The starting design is a 113-residue nanobody modelled against the bacterial biotin carboxyl carrier protein of acetyl-CoA carboxylase.

Target sequence: MDIQKIEQILNLIEKTNFIEVEIEEAGLRIKARRANSLAAPRSEIKPESGVKAAAKDIISETDNCFITRSPLVGTFYRAPSPNAPPFVEVGDVVKKGQVLCIIEAMKLMNEVEAEVDGKIVSIFVENAQPVEYGEPLFLIQKS

Starting binder: QVQLVESGGGLVQPGRSLRLSCAASGYDVSEWPHAWYRQAPGKQRELVASIFVSGSTDYADSVKGRFTISRDNGKNTVYLQMNSLKPEDTAVYYCNVEFTDYWGQGTQVTVSS

Structure prediction before any mutation:
Amino acid sequence: MDIQKIEQILNLIEKTNFIEVEIEEAGLRIKARRANSLAAPRSEIKPESGVKAAAKDIISETDNCFITRSPLVGTFYRAPSPNAPPFVEVGDVVKKGQVLCIIEAMKLMNEVEAEVDGKIVSIFVENAQPVEYGEPLFLIQKS
Amino acid sequence: QVQLVESGGGLVQPGRSLRLSCAASGYDVSEWPHAWYRQAPGKQRELVASIFVSGSTDYADSVKGRFTISRDNGKNTVYLQMNSLKPEDTAVYYCNVEFTDYWGQGTQVTVSS
Repeated sequence: MDIQKIEQILNLIEKTNFIEVEIEEAGLRIKARRANSLAAPRSEIKPESGVKAAAKDIISETDNCFITRSPLVGTFYRAPSPNAPPFVEVGDVVKKGQVLCIIEAMKLMNEVEAEVDGKIVSIFVENAQPVEYGEPLFLIQKS
Repeated sequence: QVQLVESGGGLVQPGRSLRLSCAASGYDVSEWPHAWYRQAPGKQRELVASIFVSGSTDYADSVKGRFTISRDNGKNTVYLQMNSLKPEDTAVYYCNVEFTDYWGQGTQVTVSS
């Protein structure tokens, strides 16, 4: 997947009147939403926290982990707004397609989704931290 | 609790300047993008200027070269410097945490001879 291609597509979308667009290529899906005054982030869906099975799996440097990397150069956000809970926390179980964070690039808010089912083991970056293409964001223990 | 309080509006003559302030509380302005919007009587609210976490800025064409958005992280405040004001700049000006529903209550700017 080519970051210059993504940047070209986002730049073209920025010049249009579309509010929200989703692009999928080669198993990578990017959902971008234009920043505007009418968009209220969904505050949250109360995460169902009742899965208490085997939460004590030993975390090690194994082949059963996946590193989620930034698809873009931009600014990392853990939450949709200052008062909102983060999209995910360490220890959360996530499903493929679940939003993990936002990368703001070229004045667009780009949702980054989990590429695998699993558990968040680590979050490598802080809110509002600048990130580079390919920079590690999350470590996920695959289920 | 997130709060935004605008101030600095008023009645001024064309060609003069005003500086609007947006004092924020409950969060750190340096960690979120901000914008100024305005709404003239009988018109839709329109984006005037944005400032992003990186410090980059963007402006509506109608205000480029005349208005400057900035922030002072130490005072947790976002500013809009409005120079060379024109009657068509008359509106209520609102501060916003961009891509959120957090707004100030607005400050009136009236440019009239």

Numbering runs sequentially along each chain, without an antibody scheme. The binder's Trp32 lies against target Tyr77, Pro80, Ser81 and Pro82, and its Val2, Tyr27, Val97 and Tyr102 also gather around Pro82. The CDR2 loop meets target Glu104 and Lys107, while CDR3 reaches target Met109. All structures and outcomes here are computed predictions, and none has been confirmed by experiment.

## Trial 1: Positions 53 and 58

The binder's CDR2 takes alanine in place of Val53, which touches target Thr75 and Tyr77, and leucine in place of Asp58, which forms a salt bridge with target Lys107. Engagement with the target is predicted to fade. The variant cannot be placed reliably. Losing the charge pair is a plausible cause, though the two mutations are not separated.

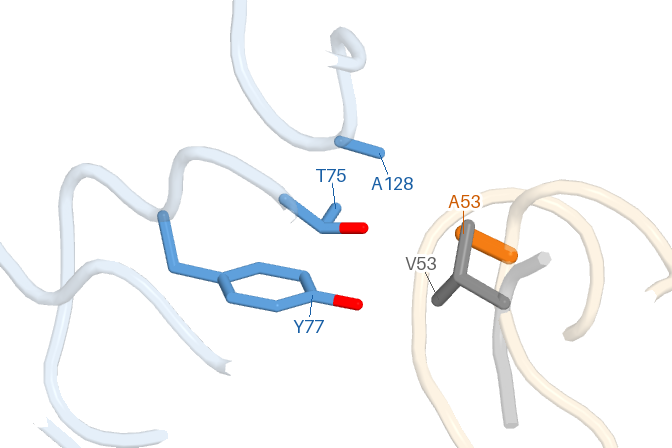
Alanine in place of Val53 near target Thr75 and Tyr77, with the old side chain gray, the new one orange and target residues blue. The close-ups each come from a single predicted structure, whose polar contacts are dashed; a bond that most other predictions lack is treated as absent in the text.

## Trial 2: Positions 100 and 102

CDR3 takes isoleucine in place of Thr100, which touches target Ser81, and glutamate in place of Tyr102, which touches target Ser81 and Pro82. The modelled binder holds the target about as firmly, and neither mutation is kept. Ile100 still meets Ser81, while Glu102 has no stable partner, suggesting that the tyrosine ring is dispensable.

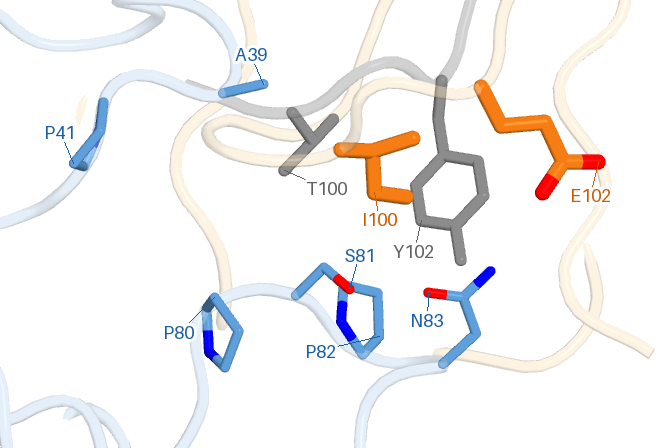
Isoleucine in place of Thr100 and glutamate in place of Tyr102, near target Ser81 and Pro82.

## Trial 3: Position 52

CDR2 takes serine in place of Phe52, whose ring rests against target Glu104 and Lys107. Predicted binding suffers, and no dependable pose emerges. Both charged side chains have nonpolar stems, which a ring can probably cover better than small, polar serine.

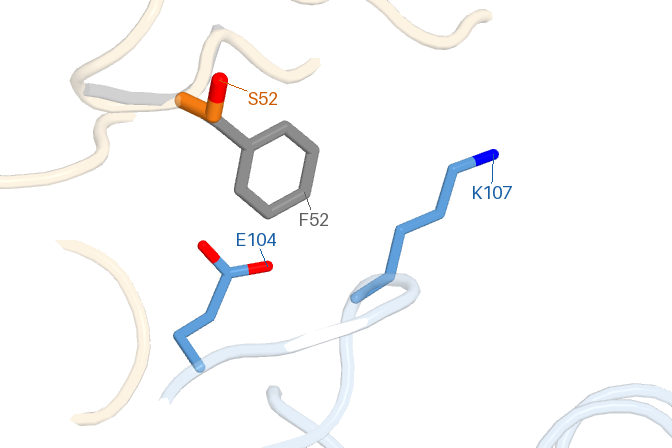
Serine in place of Phe52, overlaid on the earlier pose beside target Glu104 and Lys107.

## Trial 4: Positions 27, 52 and 100

This trial puts leucine in place of Tyr27, glutamate in place of Phe52 and phenylalanine in place of Thr100. On the target, the old residues touch Pro82, the Glu104 and Lys107 pair, and Ser81, respectively. The prediction flags a possible affinity loss, with the binder's position uncertain. Repulsion between Glu52 and target Glu104 may contribute, but any of the mutations could be responsible.

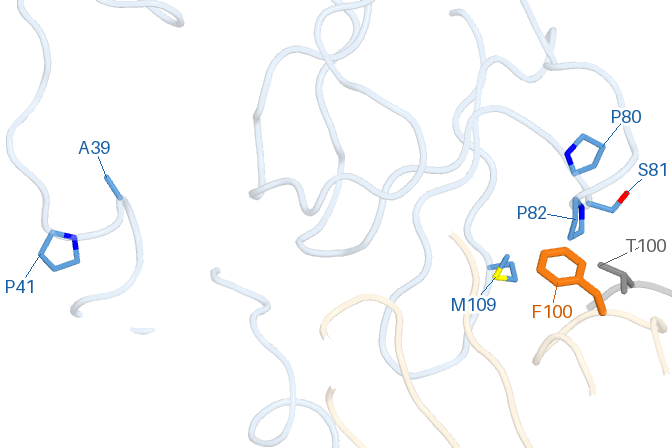
Phenylalanine in place of Thr100, near target Pro80, Ser81 and Pro82.

## Trial 5: Position 52

The binder takes alanine in place of Phe52, the neighbour of target Glu104 and Lys107. Engagement is expected to weaken, and the complex is poorly defined. Since alanine is nonpolar, the missing ring explains both this result and serine's better than added polarity does.

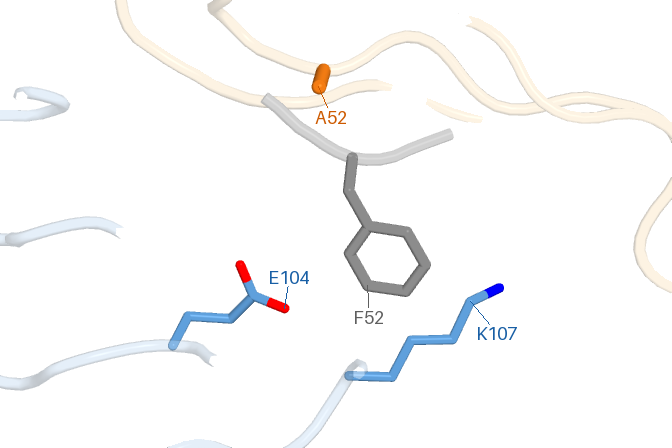
Alanine in place of Phe52, beside target Glu104 and Lys107.

## Trial 6: Positions 33 and 58

CDR1 takes leucine in place of Pro33, which sits against target Tyr77, and CDR2 takes asparagine in place of Asp58, the partner of target Lys107. The binder is predicted to hold the target less firmly. Its new contacts are unclear. Leucine relaxes proline's backbone constraint and asparagine removes a charge, so either could matter.

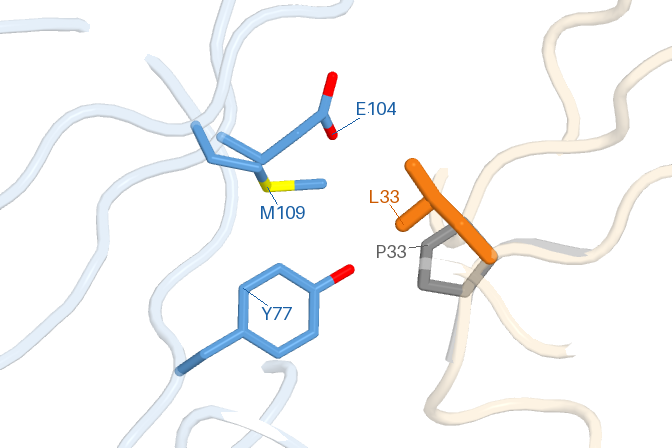
Leucine in place of Pro33, overlaid on the earlier pose near target Tyr77, Glu104 and Met109.

## Trial 7: Positions 27 and 99

The mutations are glutamine in place of Tyr27, beside target Pro82, and tyrosine in place of Phe99, beside target Ala35 and Met109. Computed binding suffers, with no trustworthy pose. Removing a ring from the proline or bringing a hydroxyl into a nonpolar contact might account for this.

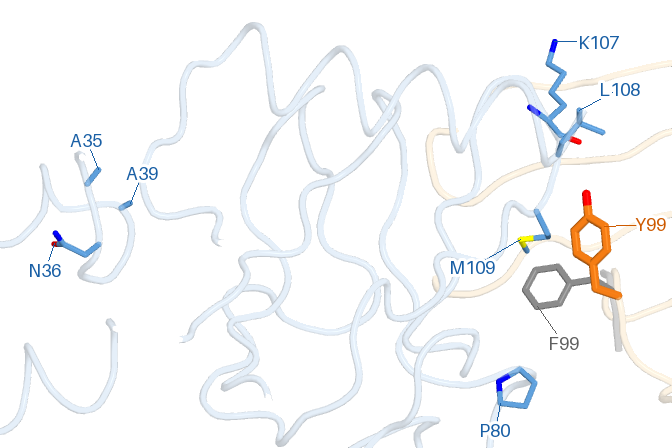
Tyrosine in place of Phe99, near target Ala35, Asn36 and Met109.

## Trial 8: Positions 33 and 52

The binder takes lysine in place of Pro33, which contacts target Tyr77, and serine in place of Phe52, which contacts target Glu104 and Lys107. The calculation points to a possible loss of affinity and leaves the arrangement unresolved. Ser52 is already unfavorable alone, so lysine's own effect is unknown.

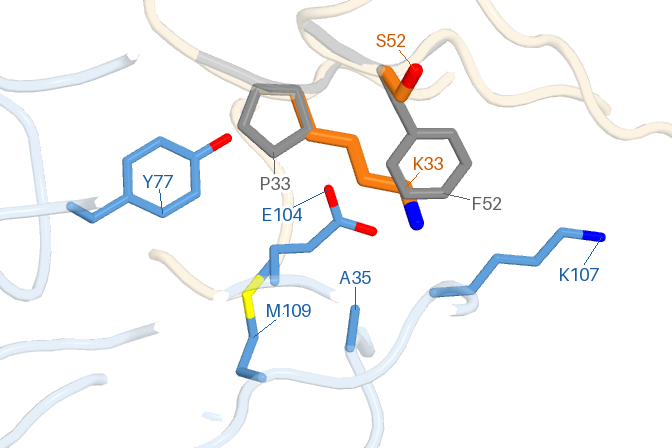
Lysine in place of Pro33 and serine in place of Phe52, overlaid on the earlier pose near target Tyr77, Glu104 and Lys107.

## Trial 9: Positions 52 and 53

CDR2 takes leucine in place of Phe52, against target Glu104 and Lys107, and isoleucine in place of Val53, against target Thr75 and Tyr77. Predicted engagement fades, and the variant finds no convincing fit. Both positions remain hydrophobic, so shape probably matters, whether through the lost flat ring or the added bulk next door.

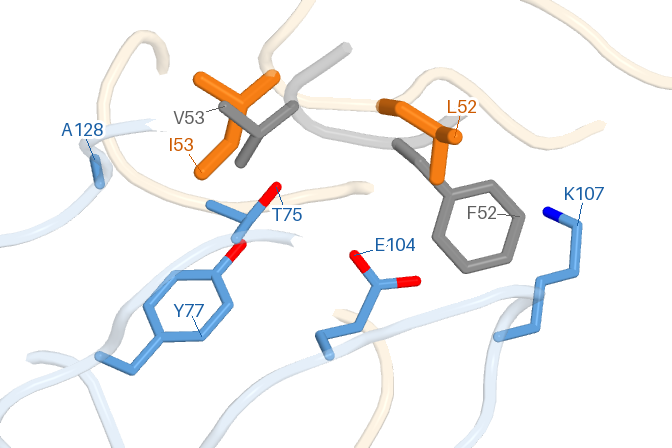
Leucine in place of Phe52 and isoleucine in place of Val53, near target Thr75, Tyr77, Glu104 and Lys107.

## Trial 10: Position 32

CDR1 takes leucine in place of Trp32, which spans target Tyr77 and Pro80 through Pro82. The modelled binder grips less firmly, and its placement is doubtful. A short, branched side chain probably cannot cover the surface that the broad indole does.

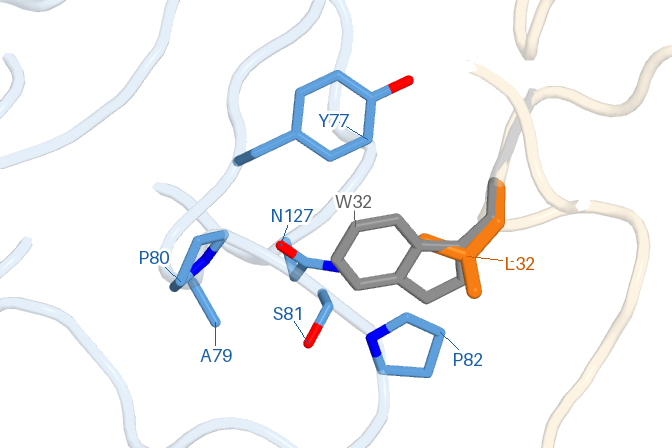
Leucine in place of Trp32, overlaid on the earlier pose near target Tyr77, Pro80 and Pro82.

## Trial 11: Position 32

Next comes methionine in place of Trp32, at the same target patch around Tyr77 and Pro82. Binding is predicted to suffer, again without a clear pose. Length and flexibility appear to be poor substitutes for an aromatic face, which pairs well with proline rings.

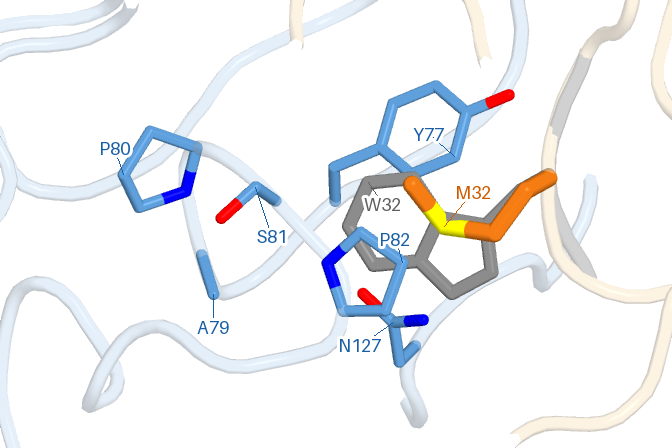
Methionine in place of Trp32, overlaid on the earlier pose near target Tyr77, Pro80 and Pro82.

## Trial 12: Position 102

The starting design, still the best design so far, takes leucine in place of Tyr102, which touches target Ser81 and Pro82. The prediction flags a possible affinity gain, and Leu102 is carried forward. The pose shifts, leaving leucine against Pro82 alone. A smaller nonpolar side chain may let the binder settle more comfortably.

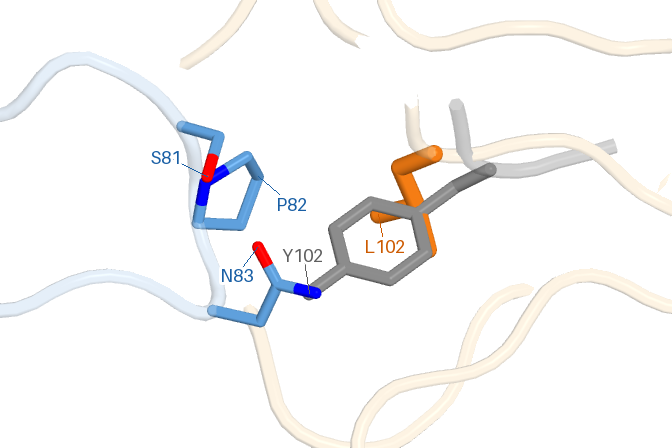
Leucine in place of Tyr102, beside target Ser81, Pro82 and Asn83.

## Trial 13: Positions 31 and 53

CDR1 takes aspartate in place of Glu31, which touches target Ala128, and CDR2 takes alanine in place of Val53, which touches target Thr75 and Tyr77. Engagement is predicted to intensify, and both mutations join the best design so far.

Asp31 keeps the Ala128 contact and adds a backbone hydrogen bond to Tyr77. Ala53 only grazes its neighbours, and binder Val2 regains contact with target Pro82. The hydrogen bond may help, although neither mutation is isolated. Alanine's acceptance here points toward Leu58 as the problem in trial 1.

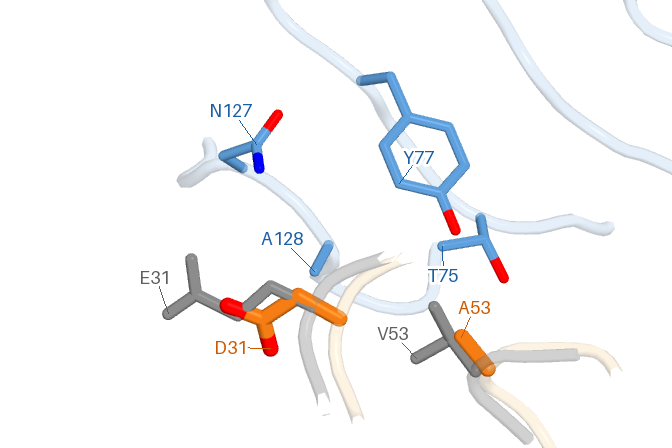
Aspartate in place of Glu31 and alanine in place of Val53, near target Thr75, Tyr77 and Ala128.

## Trial 14: Positions 28, 98 and 99

The binder takes threonine in place of Asp28, proline in place of Glu98 and tyrosine in place of Phe99. Asp28 has no lasting contact, Glu98 brushes target Met109, and Phe99 now rests on target Lys107 and Met109. Modelled binding suffers, so the mutations are dropped.

Neither Thr28 nor Pro98 steadily meets the target, and Tyr99 keeps only Met109, although binder Thr57 gains a backbone hydrogen bond to Lys107. Proline may distort CDR3, or tyrosine's hydroxyl may fit poorly.

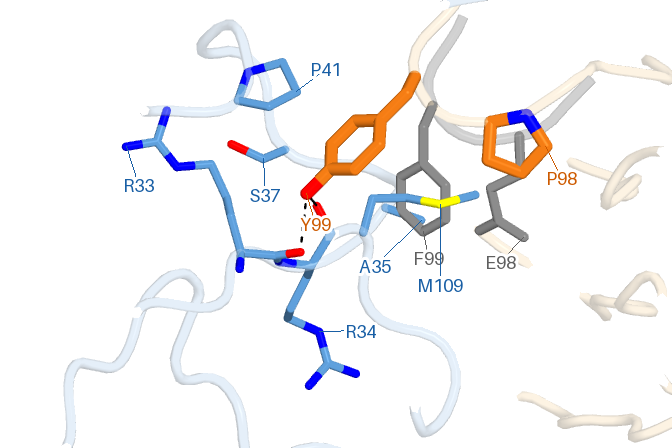
Proline in place of Glu98 and tyrosine in place of Phe99 near target Arg33, Ala35 and Met109, with the old binder overlaid on the new pose.

## Trial 15: Position 100

CDR3 takes leucine in place of Thr100, which lies against target Ser81. The calculation flags a large possible affinity loss, and threonine stays. No credible pose is found. Leucine lacks the branching near the backbone that threonine shares with the isoleucine tolerated in trial 2, which may affect loop shape. That trial had a different background, however, and the contacts do not explain so large an effect.

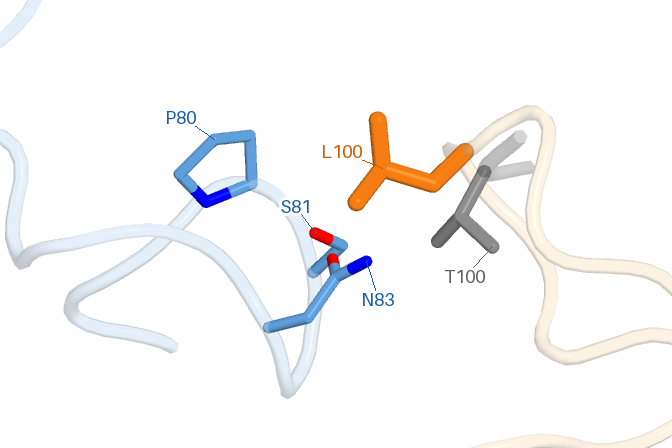
Leucine in place of Thr100, overlaid on the earlier pose near target Pro80, Ser81 and Asn83.

## Trial 16: Positions 34, 99 and 102

The mutations are asparagine in place of His34, glutamine in place of Phe99 and serine in place of Leu102. His34, in CDR1, has no regular partner, Phe99 touches target Lys107 and Met109, and Leu102 touches target Pro82. Predicted engagement intensifies greatly, and all three are kept.

The binder shifts. Gln99 lies against target Arg33, Pro41 and Pro80, while Asn34 skims target Asn36 and Ser102 skims target Asn83. Binder Pro33 and Tyr37 gain hydrogen bonds with Asn36, binder Ala35 settles against it, and Thr100 leaves target Ser81. The gain plausibly comes from this reseating, with no single mutation earning the credit.

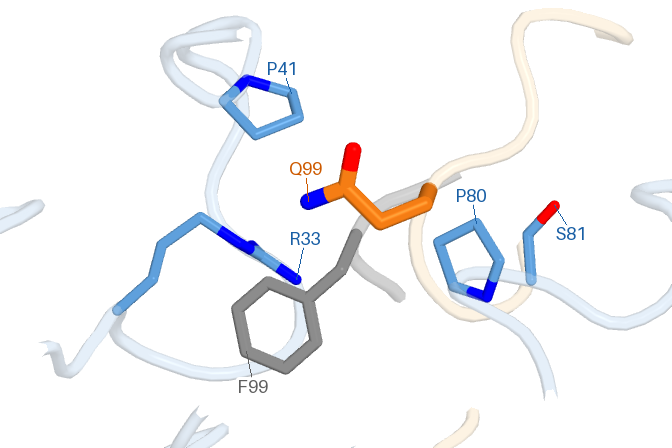
Glutamine in place of Phe99 near target Arg33, Pro41 and Pro80, with the old binder overlaid on the new pose.

## What the predictions favor

The best design overall comes from trial 16. It carries Asp31, Asn34, Ala53, Gln99 and Ser102, has a confidently modelled interface, and is predicted to bind far better than the start.

Final binder: QVQLVESGGGLVQPGRSLRLSCAASGYDVSDWPNAWYRQAPGKQRELVASIFASGSTDYADSVKGRFTISRDNGKNTVYLQMNSLKPEDTAVYYCNVEQTDSWGQGTQVTVSS

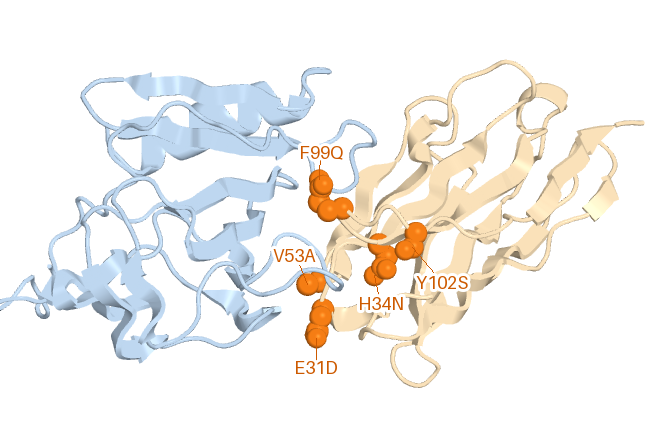
The final complex, with the target pale blue, the binder pale orange and side chains that differ from the start as orange spheres.

The predictions most clearly favor two aromatic anchors on the binder: Trp32 across target Tyr77 and Pro80 through Pro82, and Phe52 against target Glu104 and Lys107. On evidence from combined mutations only, they also favor keeping Tyr27 on target Pro82, rigid Pro33 on target Tyr77, and acidic Asp58 paired with target Lys107, despite the like charge of target Glu14 nearby.

Around this core, the preferred pose is largely polar. Asp31 makes a backbone hydrogen bond to target Tyr77, Glu98 forms a salt bridge with target Arg33, and Gln99 sits beside that arginine. Binder Pro33, Tyr37, Ser50 and Glu98 hydrogen-bond with target Asn36, while framework residues cover target Leu38. Binder positions 53 and 102 can be small in this setting.

The predictions argue against nonaromatic residues at binder positions 32 and 52 and against leucine at 100. More tentatively, they disfavor removing the charge at 58, proline at 98 and tyrosine at 99.